Antibody Fv designs against an Lrp/AsnC family regulator

The target is an Lrp/AsnC family transcriptional regulator from a Euryarchaeota archaeon, and the sequence may cover just one domain of it.

Target sequence: MLHLTQAFVLINVEKGRVKEVLERLKEVEEVLEVDAVTGAYDIIALVRAPDEEALTRDVLLGKIHNIPGITETSTAIILEV

The binder is an antibody Fv. Its heavy and light chain residues are marked HC and LC and numbered sequentially along each chain, while residues with neither mark belong to the target.

Starting design: VH: QVQLVQSGAEVKKPGSSVKVSCKASGGSISRMIISWVRQAPGQGLEWMGWIAGYSGRTNYAQKFQGRVIITADESSNTAYMELNSLKSEDTAVYYCAKRGWYYNDSSDSYTLIGESIWGQGTMVTVSS VL: DIVLTQTPLSLPVSLGDQASISCRSSQSLLGYRGESYLHWYLQKPGQSPKLLIYKASNRYSGVPDRFSGSGSGTDFTLKISRVEAEDLGVYFCSQFYNPSLITFGAGTKLELK

The two are predicted to dock like this:
């Protein structure tokens, strides 16, 4: 059984850029769900990748962090309990 | 409205290569994720791989690793699938398809829905 | 790879019949929110596949309400309450639980008796 690493990526954006960033997140193949939210963050994205290294190196550093308008991210790895 | 239009039917000899094109309209290919899927006569759908137009990153099904090359050209807004070392078993209709999203306006969210837009298909016949 | 097994491979029907098609996954497709990443496509004769149901039970835009999907995790069913001539063709399930390596079931041919 193949075990994928899945995570919530919590994202803050520059004022007025929530919709723009939502659209760019759809271009990331590991992203499955994207929600605009209230509270401490502006966007939550659900991602799934082969492992933690792929998630960090390829998805976060290689793709999500390069989206213009993102000011901050925080990643919560989803634990299988 | 996004549309995918593929190149015309091809007849090839064993051992040769084929390169099928998939031209996008109504959106930029650099903002799409394009899969290639084939279907041999009377058979099911077989996923070959995808390309993320944004990054140029590809992933291939194990069966095609080493024989398939998927590319995208932003200037022509076209994705390509090249299959090398053709055999008679490669006779099939080859489809390109765009990954789709459902937008929920009550919650301002997007969810992945699979391959929502398909090209018309390209018949490739491999015969001696 | 996540393997999808469809049954039956061929389903002969009369117009007006109820039809039921099964898809079983080699591993759970269940997401965090309780939805399953299992989709259904219909390929009519001579046409490209068309998205029918997404995430196991949600009808795509323009799909008639006689189509319904159900199931969760590993076992899924597509039902057609009253088969019409335009429903004939091959039905495929597909998974996007692994968005980097998509797989399809072998297909179920819905055909007239």
């Amino acid at each position: 059984m193949l075990h994928l690493t899945q995570a919530f990526v919590l994202i803050n954006v520059e004022k007025g850029r929530v919709k723009e960033v939502l659209e760019r997140l759809k271009e990331v193949e590991e992203v499955l769900e994207v929600d605009a939210v209230t509270g401490a963050y502006d966007i939550i994205a659900l991602v799934r990748a082969p492992d933690e290294e792929a998630l960090t190196r390829d998805v976060l550093l290689g793709k999500i962090h390069n989206i213009p308008g993102i000011t901050e991210t925080s990643t919560a790895i989803i634990l299988e309990v | 409205q996004v549309q995918l239009v593929q190149s015309g039917a091809e007849v090839k000899k064993p051992g040769s290569s084929v390169k099928v094109s998939c031209k996008a309209s109504g959106g930029s290919i650099s903002r799409m994720i394009i899969s290639w899927v084939r279907q041999a006569p009377g058979q099911g759908l077989e996923w070959m791989g995808w390309i993320a137009g944004y990054s140029g990153r590809t992933n291939y099904a194990q069966k095609f690793q080493g024989r398939v090359i998927i590319t995208a050209d932003e200037s022509s807004n076209t994705a390509y699938m090249e299959l090398n070392s053709l055999k008679s078993e490669d006779t099939a209709v080859y489809y390109c398809a765009k990954r789709g999203w459902y937008y929920n306006d009550s919650s301002d969210s997007y969810t992945l829905i699979g391959e929502s837009i398909w090209g018309q298909g390209t018949m490739v016949t491999v015969s001696s | 790879d996540i393997v999808l097994t469809q049954t039956p491979l061929s389903l002969p029907v009369s117009l007006g019949d109820q039809a039921s098609i099964s898809c079983r996954s080699s591993q759970s497709l269940l997401g965090y929110r309780g939805e399953s990443y299992l989709h259904w496509y219909l390929q009519k004769p001579g046409q490209s596949p068309k998205l029918l149901i997404y995430k196991a039970s949600n009808r795509y835009s323009g799909v008639p309400d006689r189509f319904s999907g159900s199931g969760s995790g590993t076992d899924f069913t597509l039902k057609i309450s009253r088969v019409e001539a335009e429903d004939l063709g091959v039905y495929f399930c597909s998974q996007f639980y692994n968005p980097s390596l998509i797989t399809f079931g072998a297909g179920t041919k819905l055909e007239l008796k």

The site includes a charged helix (K19, E23, R24, K26, E27), a loop around E29, and a strand running from L32 to A36. Other contacts involve M1, L2, L4, F8, R48 and the helical K63. All structures and effects on binding here are computed predictions, and none is measured. Each design makes a replacement in the running best, which at first is the starting design.

1. HC R57, in CDR-H2, forms a salt bridge with D58 and lies against the like-charged K63. Can you tell me whether HC R57K damages the interface? Yes, predicted binding likely suffers, and the starting design stays. The variant cannot be placed on the target with confidence, so its contacts are unknown. Lysine keeps the positive charge near K63 and may pair less well with D58 than arginine does.

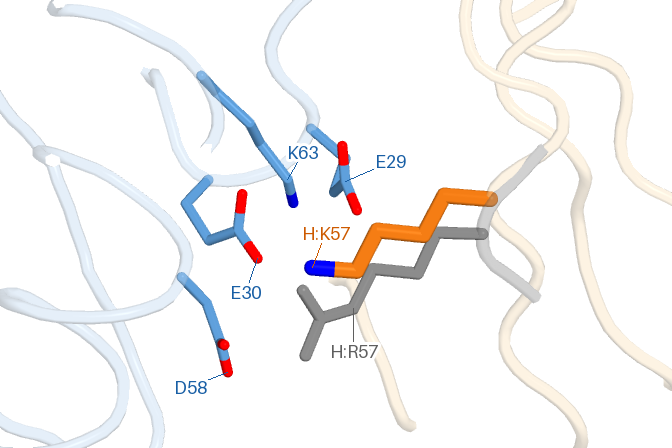
HC R57K laid onto the earlier design's pose near E29, E30, D58 and K63, with the old side chain gray, the new one orange and target residues blue. Here and below, any dashes link polar atoms that lie close in one sampled model; only those that persist from model to model count as bonds in the text.

2. LC F96, in CDR-L3, only grazes L32. Is the LC F96M variant a poorer binder than the running best? No, it is predicted to be about equivalent, and it is not kept. Methionine makes similarly faint contact, while elsewhere HC R57 gains a salt bridge with E29. Either hydrophobic side chain seems adequate this far from the target.

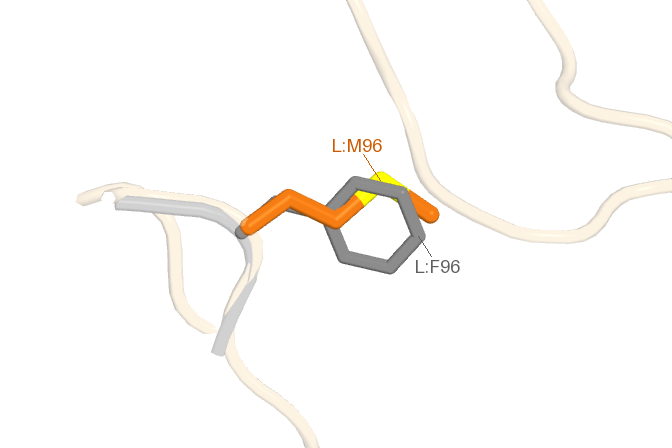
LC F96M, with no target residue close enough to be drawn.

3. HC R99, in CDR-H3, hydrogen bonds to the backbone of E29. Does HC R99Y weaken binding? Yes, the prediction is far worse, and arginine stays. No reliable pose emerges. A rigid, neutral ring may be unable to replace a flexible, positive hydrogen bond donor beside this acidic loop.

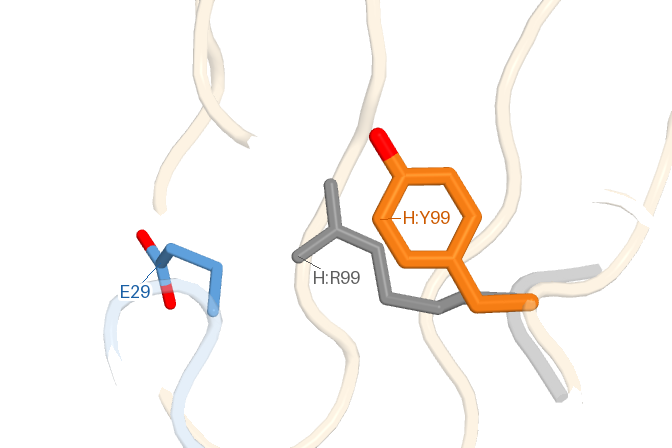
HC R99Y, shown with target residue E29.

4. LC Y97, in CDR-L3, rests against L4 and R48 and hydrogen bonds to R48 through its backbone. How does LC Y97Q change binding? It erodes predicted binding severely and is discarded. The modelled complex is too uncertain to give contacts. Glutamine could still make a backbone bond, so the likelier loss is the broad aromatic face, which suits both leucine and the flat end of arginine.

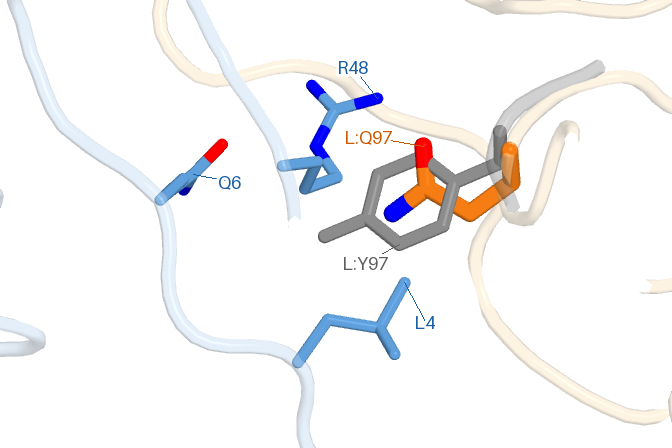
LC Y97Q laid onto the earlier design's pose, with L4, Q6 and R48.

5. HC R99 still reaches the E29 backbone in the running best. Is it true, as my colleague thinks, that HC R99T binds more poorly? Yes, the prediction sides with your colleague by a wide margin, and the replacement is dropped. Again there is no trustworthy pose. With both a large and a small neutral residue faring badly, this position probably needs arginine's reach, its charge, or both.

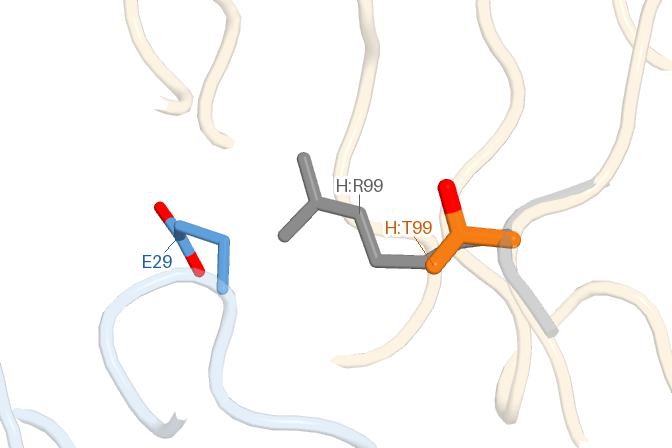
HC R99T laid onto the earlier design's pose, with E29.

6. HC W50, in CDR-H2, lies against E29. Is the HC W50H variant a stronger or weaker binder than the running best? It is predicted to be much stronger and becomes the running best. Histidine still touches E29. Elsewhere, HC R31 gains contact with R24 and HC Y110 with V34, while HC W101 loses its hydrogen bond to the K26 backbone. A smaller, more polar ring may suit the glutamate better, although the contacts hardly explain so large a gain.

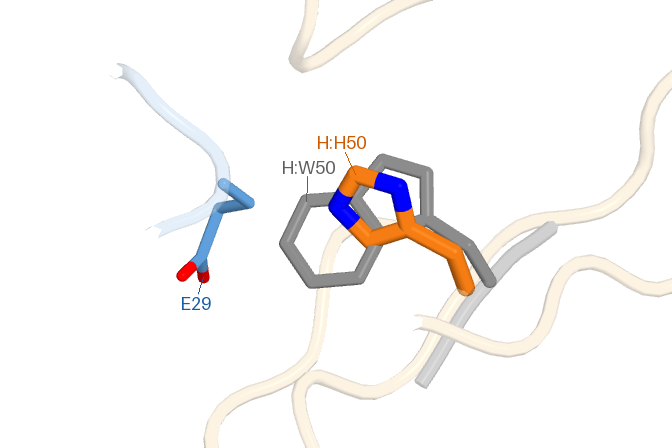
HC W50H, shown with target residue E29.

7. HC Y103, in CDR-H3, hydrogen bonds to K19. Can you tell me whether HC Y103D harms the interface? No, it likely benefits binding in the model, and it is carried forward. Aspartate forms a salt bridge with K26, though it also sits near the like-charged E23. HC Y110 now hydrogen bonds to K19, and HC S109 trades packing against D35 for a hydrogen bond. The new charge pair plausibly outweighs the repulsion, and K19 still has a partner.

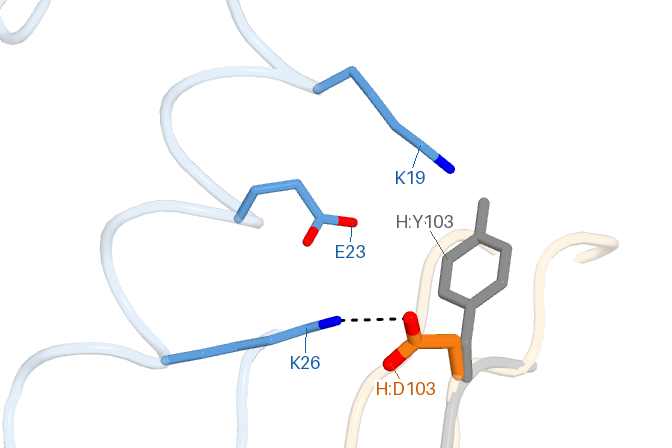
HC Y103D, shown with K19, E23 and K26.

8. HC L112, in CDR-H3, touches L32, and their backbones are hydrogen bonded. Is HC L112P a poorer binder than the running best? Yes, it is predicted to be far poorer, so leucine stays. Proline still touches L32, but the backbone bond disappears, as does the contact of HC W101 with L32. New contacts, including a hydrogen bond from HC T111 to the L32 backbone, do not compensate. Proline has no amide hydrogen and restricts the backbone, which probably disrupts pairing with the target's strand.

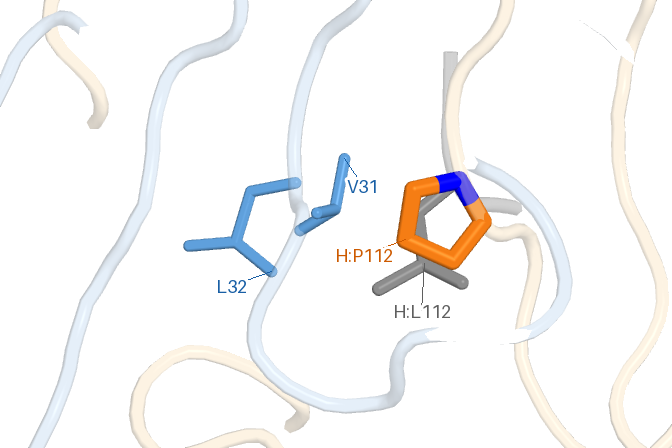
HC L112P, shown with V31 and L32.

9. HC R57 still pairs with D58 while lying against K63. Does HC R57S weaken binding? No, it strengthens predicted binding, and this design becomes the running best. Serine gives up the salt bridge and hydrogen bonds to E29 and K63. A small neutral hydroxyl can partner both an acid and a base, and it likely relieves a repulsion from K63 that lysine would have preserved.

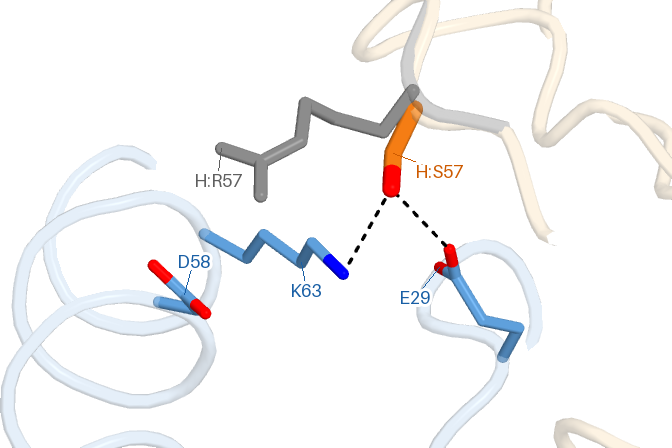
HC R57S, shown with E29, D58 and K63.

10. LC N98, in CDR-L3, rests on L4. What does LC N98D do to binding? It leaves predicted binding about as is and is not adopted. Aspartate keeps the L4 contact and also touches L2. The two side chains are similar in shape, and the added charge finds no partner, which may explain the tie.

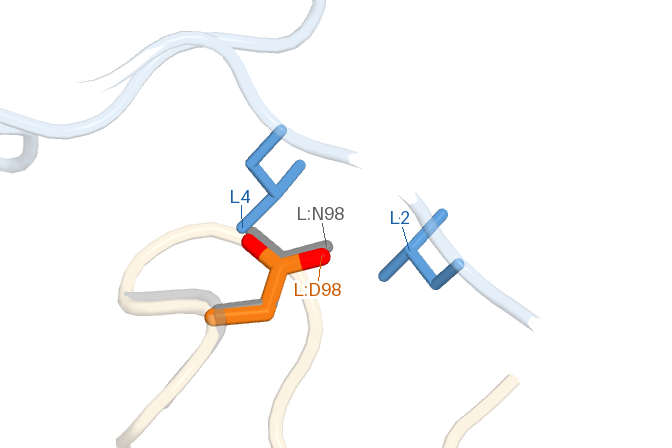
LC N98D, shown with L2 and L4.

11. HC A52, in CDR-H2, only brushes E27 and E29. Is my colleague right that HC A52K binds more poorly than the running best? Yes, it is predicted to be much poorer, and alanine stays. Lysine makes a salt bridge with E29, and HC H50 and HC N59 gain hydrogen bonds to that residue. However, HC S57 loses its bonds to E29 and K63, and HC I33 loses contact with E27. The long side chain seems to disturb a fit worth more than the added charge pair.

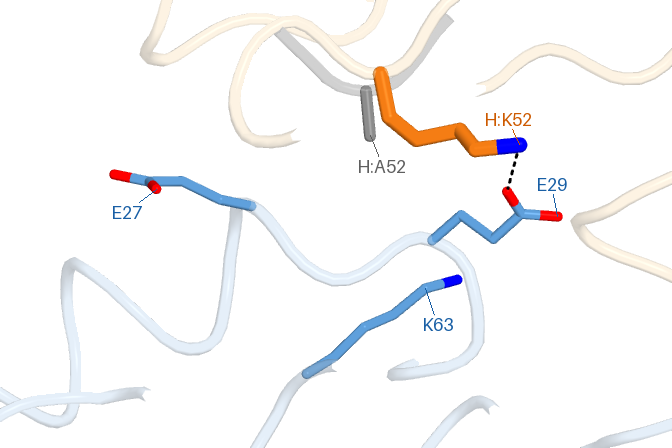
HC A52K, shown with E27, E29 and K63.

12. HC S30, in CDR-H1, makes only glancing contact with E27. Is HC S30Y a stronger or weaker binder than the running best? Neither, as the prediction puts it about on par, and serine stays. Tyrosine also scarcely reaches E27, so its extra bulk probably lies outside the interface.

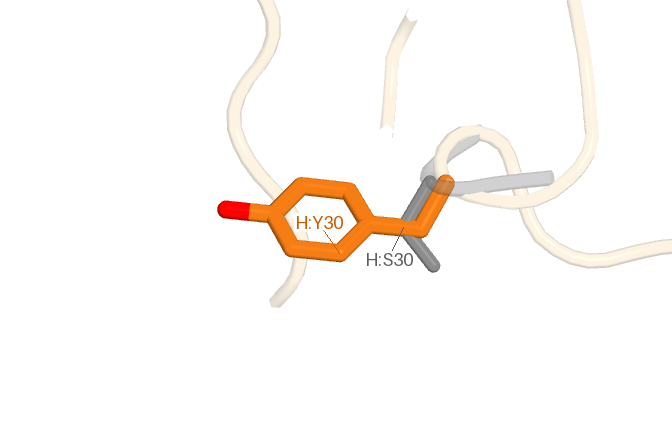
HC S30Y, with no target residue close enough to be drawn.

13. HC S57 hydrogen bonds to E29 and K63. Can you tell me whether HC S57T damages the interface? No, predicted binding likely holds, but with no clear gain serine is retained. Threonine keeps the bond to E29 and now rests against K63 without bonding to it. Either small hydroxyl residue appears to suit this spot.

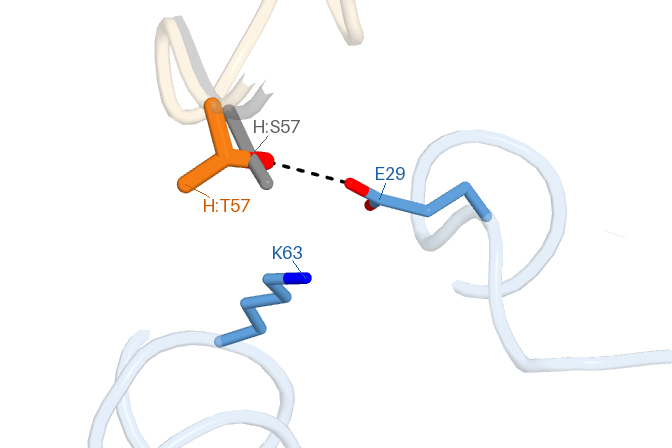
HC S57T, shown with E29 and K63.

14. LC Y97 still lies against L4 and R48, with its backbone bonded to R48. Is LC Y97R a poorer binder than the running best? Yes, far poorer by prediction, and tyrosine stays. Arginine keeps the backbone bond and the contact with R48, but it loses L4 and puts positive charge beside R48. Among other shifts, HC Y110 lets go of E23 and LC Q27 loses its bond to the L2 backbone. Repulsion may contribute, but the neutral glutamine also fares badly, so the missing ring is the likely common cause.

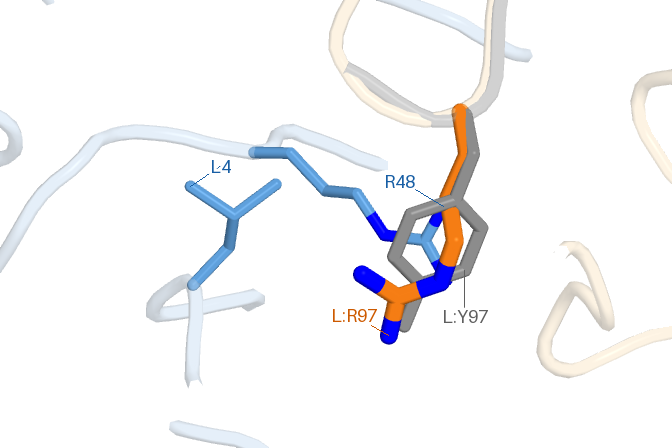
LC Y97R, shown with L4 and R48.

15. HC R31, in CDR-H1, touches E27 and forms a salt bridge with it, close to the like-charged R24. Does HC R31S weaken binding? No, predicted binding looks unaffected, and the running best is unchanged. Serine still touches E27. Losing the attraction to E27 and the repulsion from R24 may roughly cancel out.

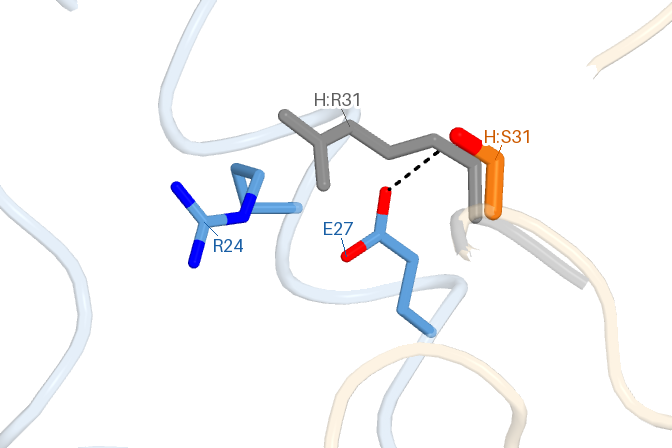
HC R31S, shown with R24 and E27.

The best design overall carries HC W50H, HC Y103D and HC R57S. It is predicted to bind far better than the starting design, with a confidently modelled interface.

Final design: VH: QVQLVQSGAEVKKPGSSVKVSCKASGGSISRMIISWVRQAPGQGLEWMGHIAGYSGSTNYAQKFQGRVIITADESSNTAYMELNSLKSEDTAVYYCAKRGWYDNDSSDSYTLIGESIWGQGTMVTVSS VL: DIVLTQTPLSLPVSLGDQASISCRSSQSLLGYRGESYLHWYLQKPGQSPKLLIYKASNRYSGVPDRFSGSGSGTDFTLKISRVEAEDLGVYFCSQFYNPSLITFGAGTKLELK

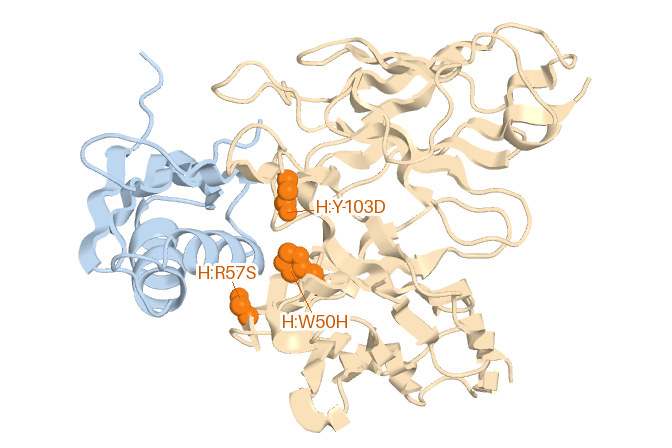
The whole final complex, with the target pale blue, the binder pale orange and the side chains that differ from the start as orange spheres.

What does this target want from a binder? The predictions favor a CDR-H3 that pairs with the exposed strand, through backbone bonds from HC L112 to L32, HC Y110 to V34 and HC D108 to A36. HC W101 and LC Y37 cover L32, and LC R33 and LC K55 pair with D35 and E33. Of these binder positions, only HC L112 is varied here.

Around E29, the predictions favor arginine at HC 99, histidine over tryptophan at HC 50, alanine over lysine at HC 52, and serine or threonine at HC 57. They also favor aspartate at HC 103, facing K26, and tyrosine at LC 97, against L4 and R48. HC 30, HC 31, LC 96 and LC 98 each tolerate the replacement tried. The choices to avoid, by these predictions, are proline in the strand pairing, a long positive side chain at HC 52 or HC 57, and giving up either the arginine at HC 99 or the ring at LC 97.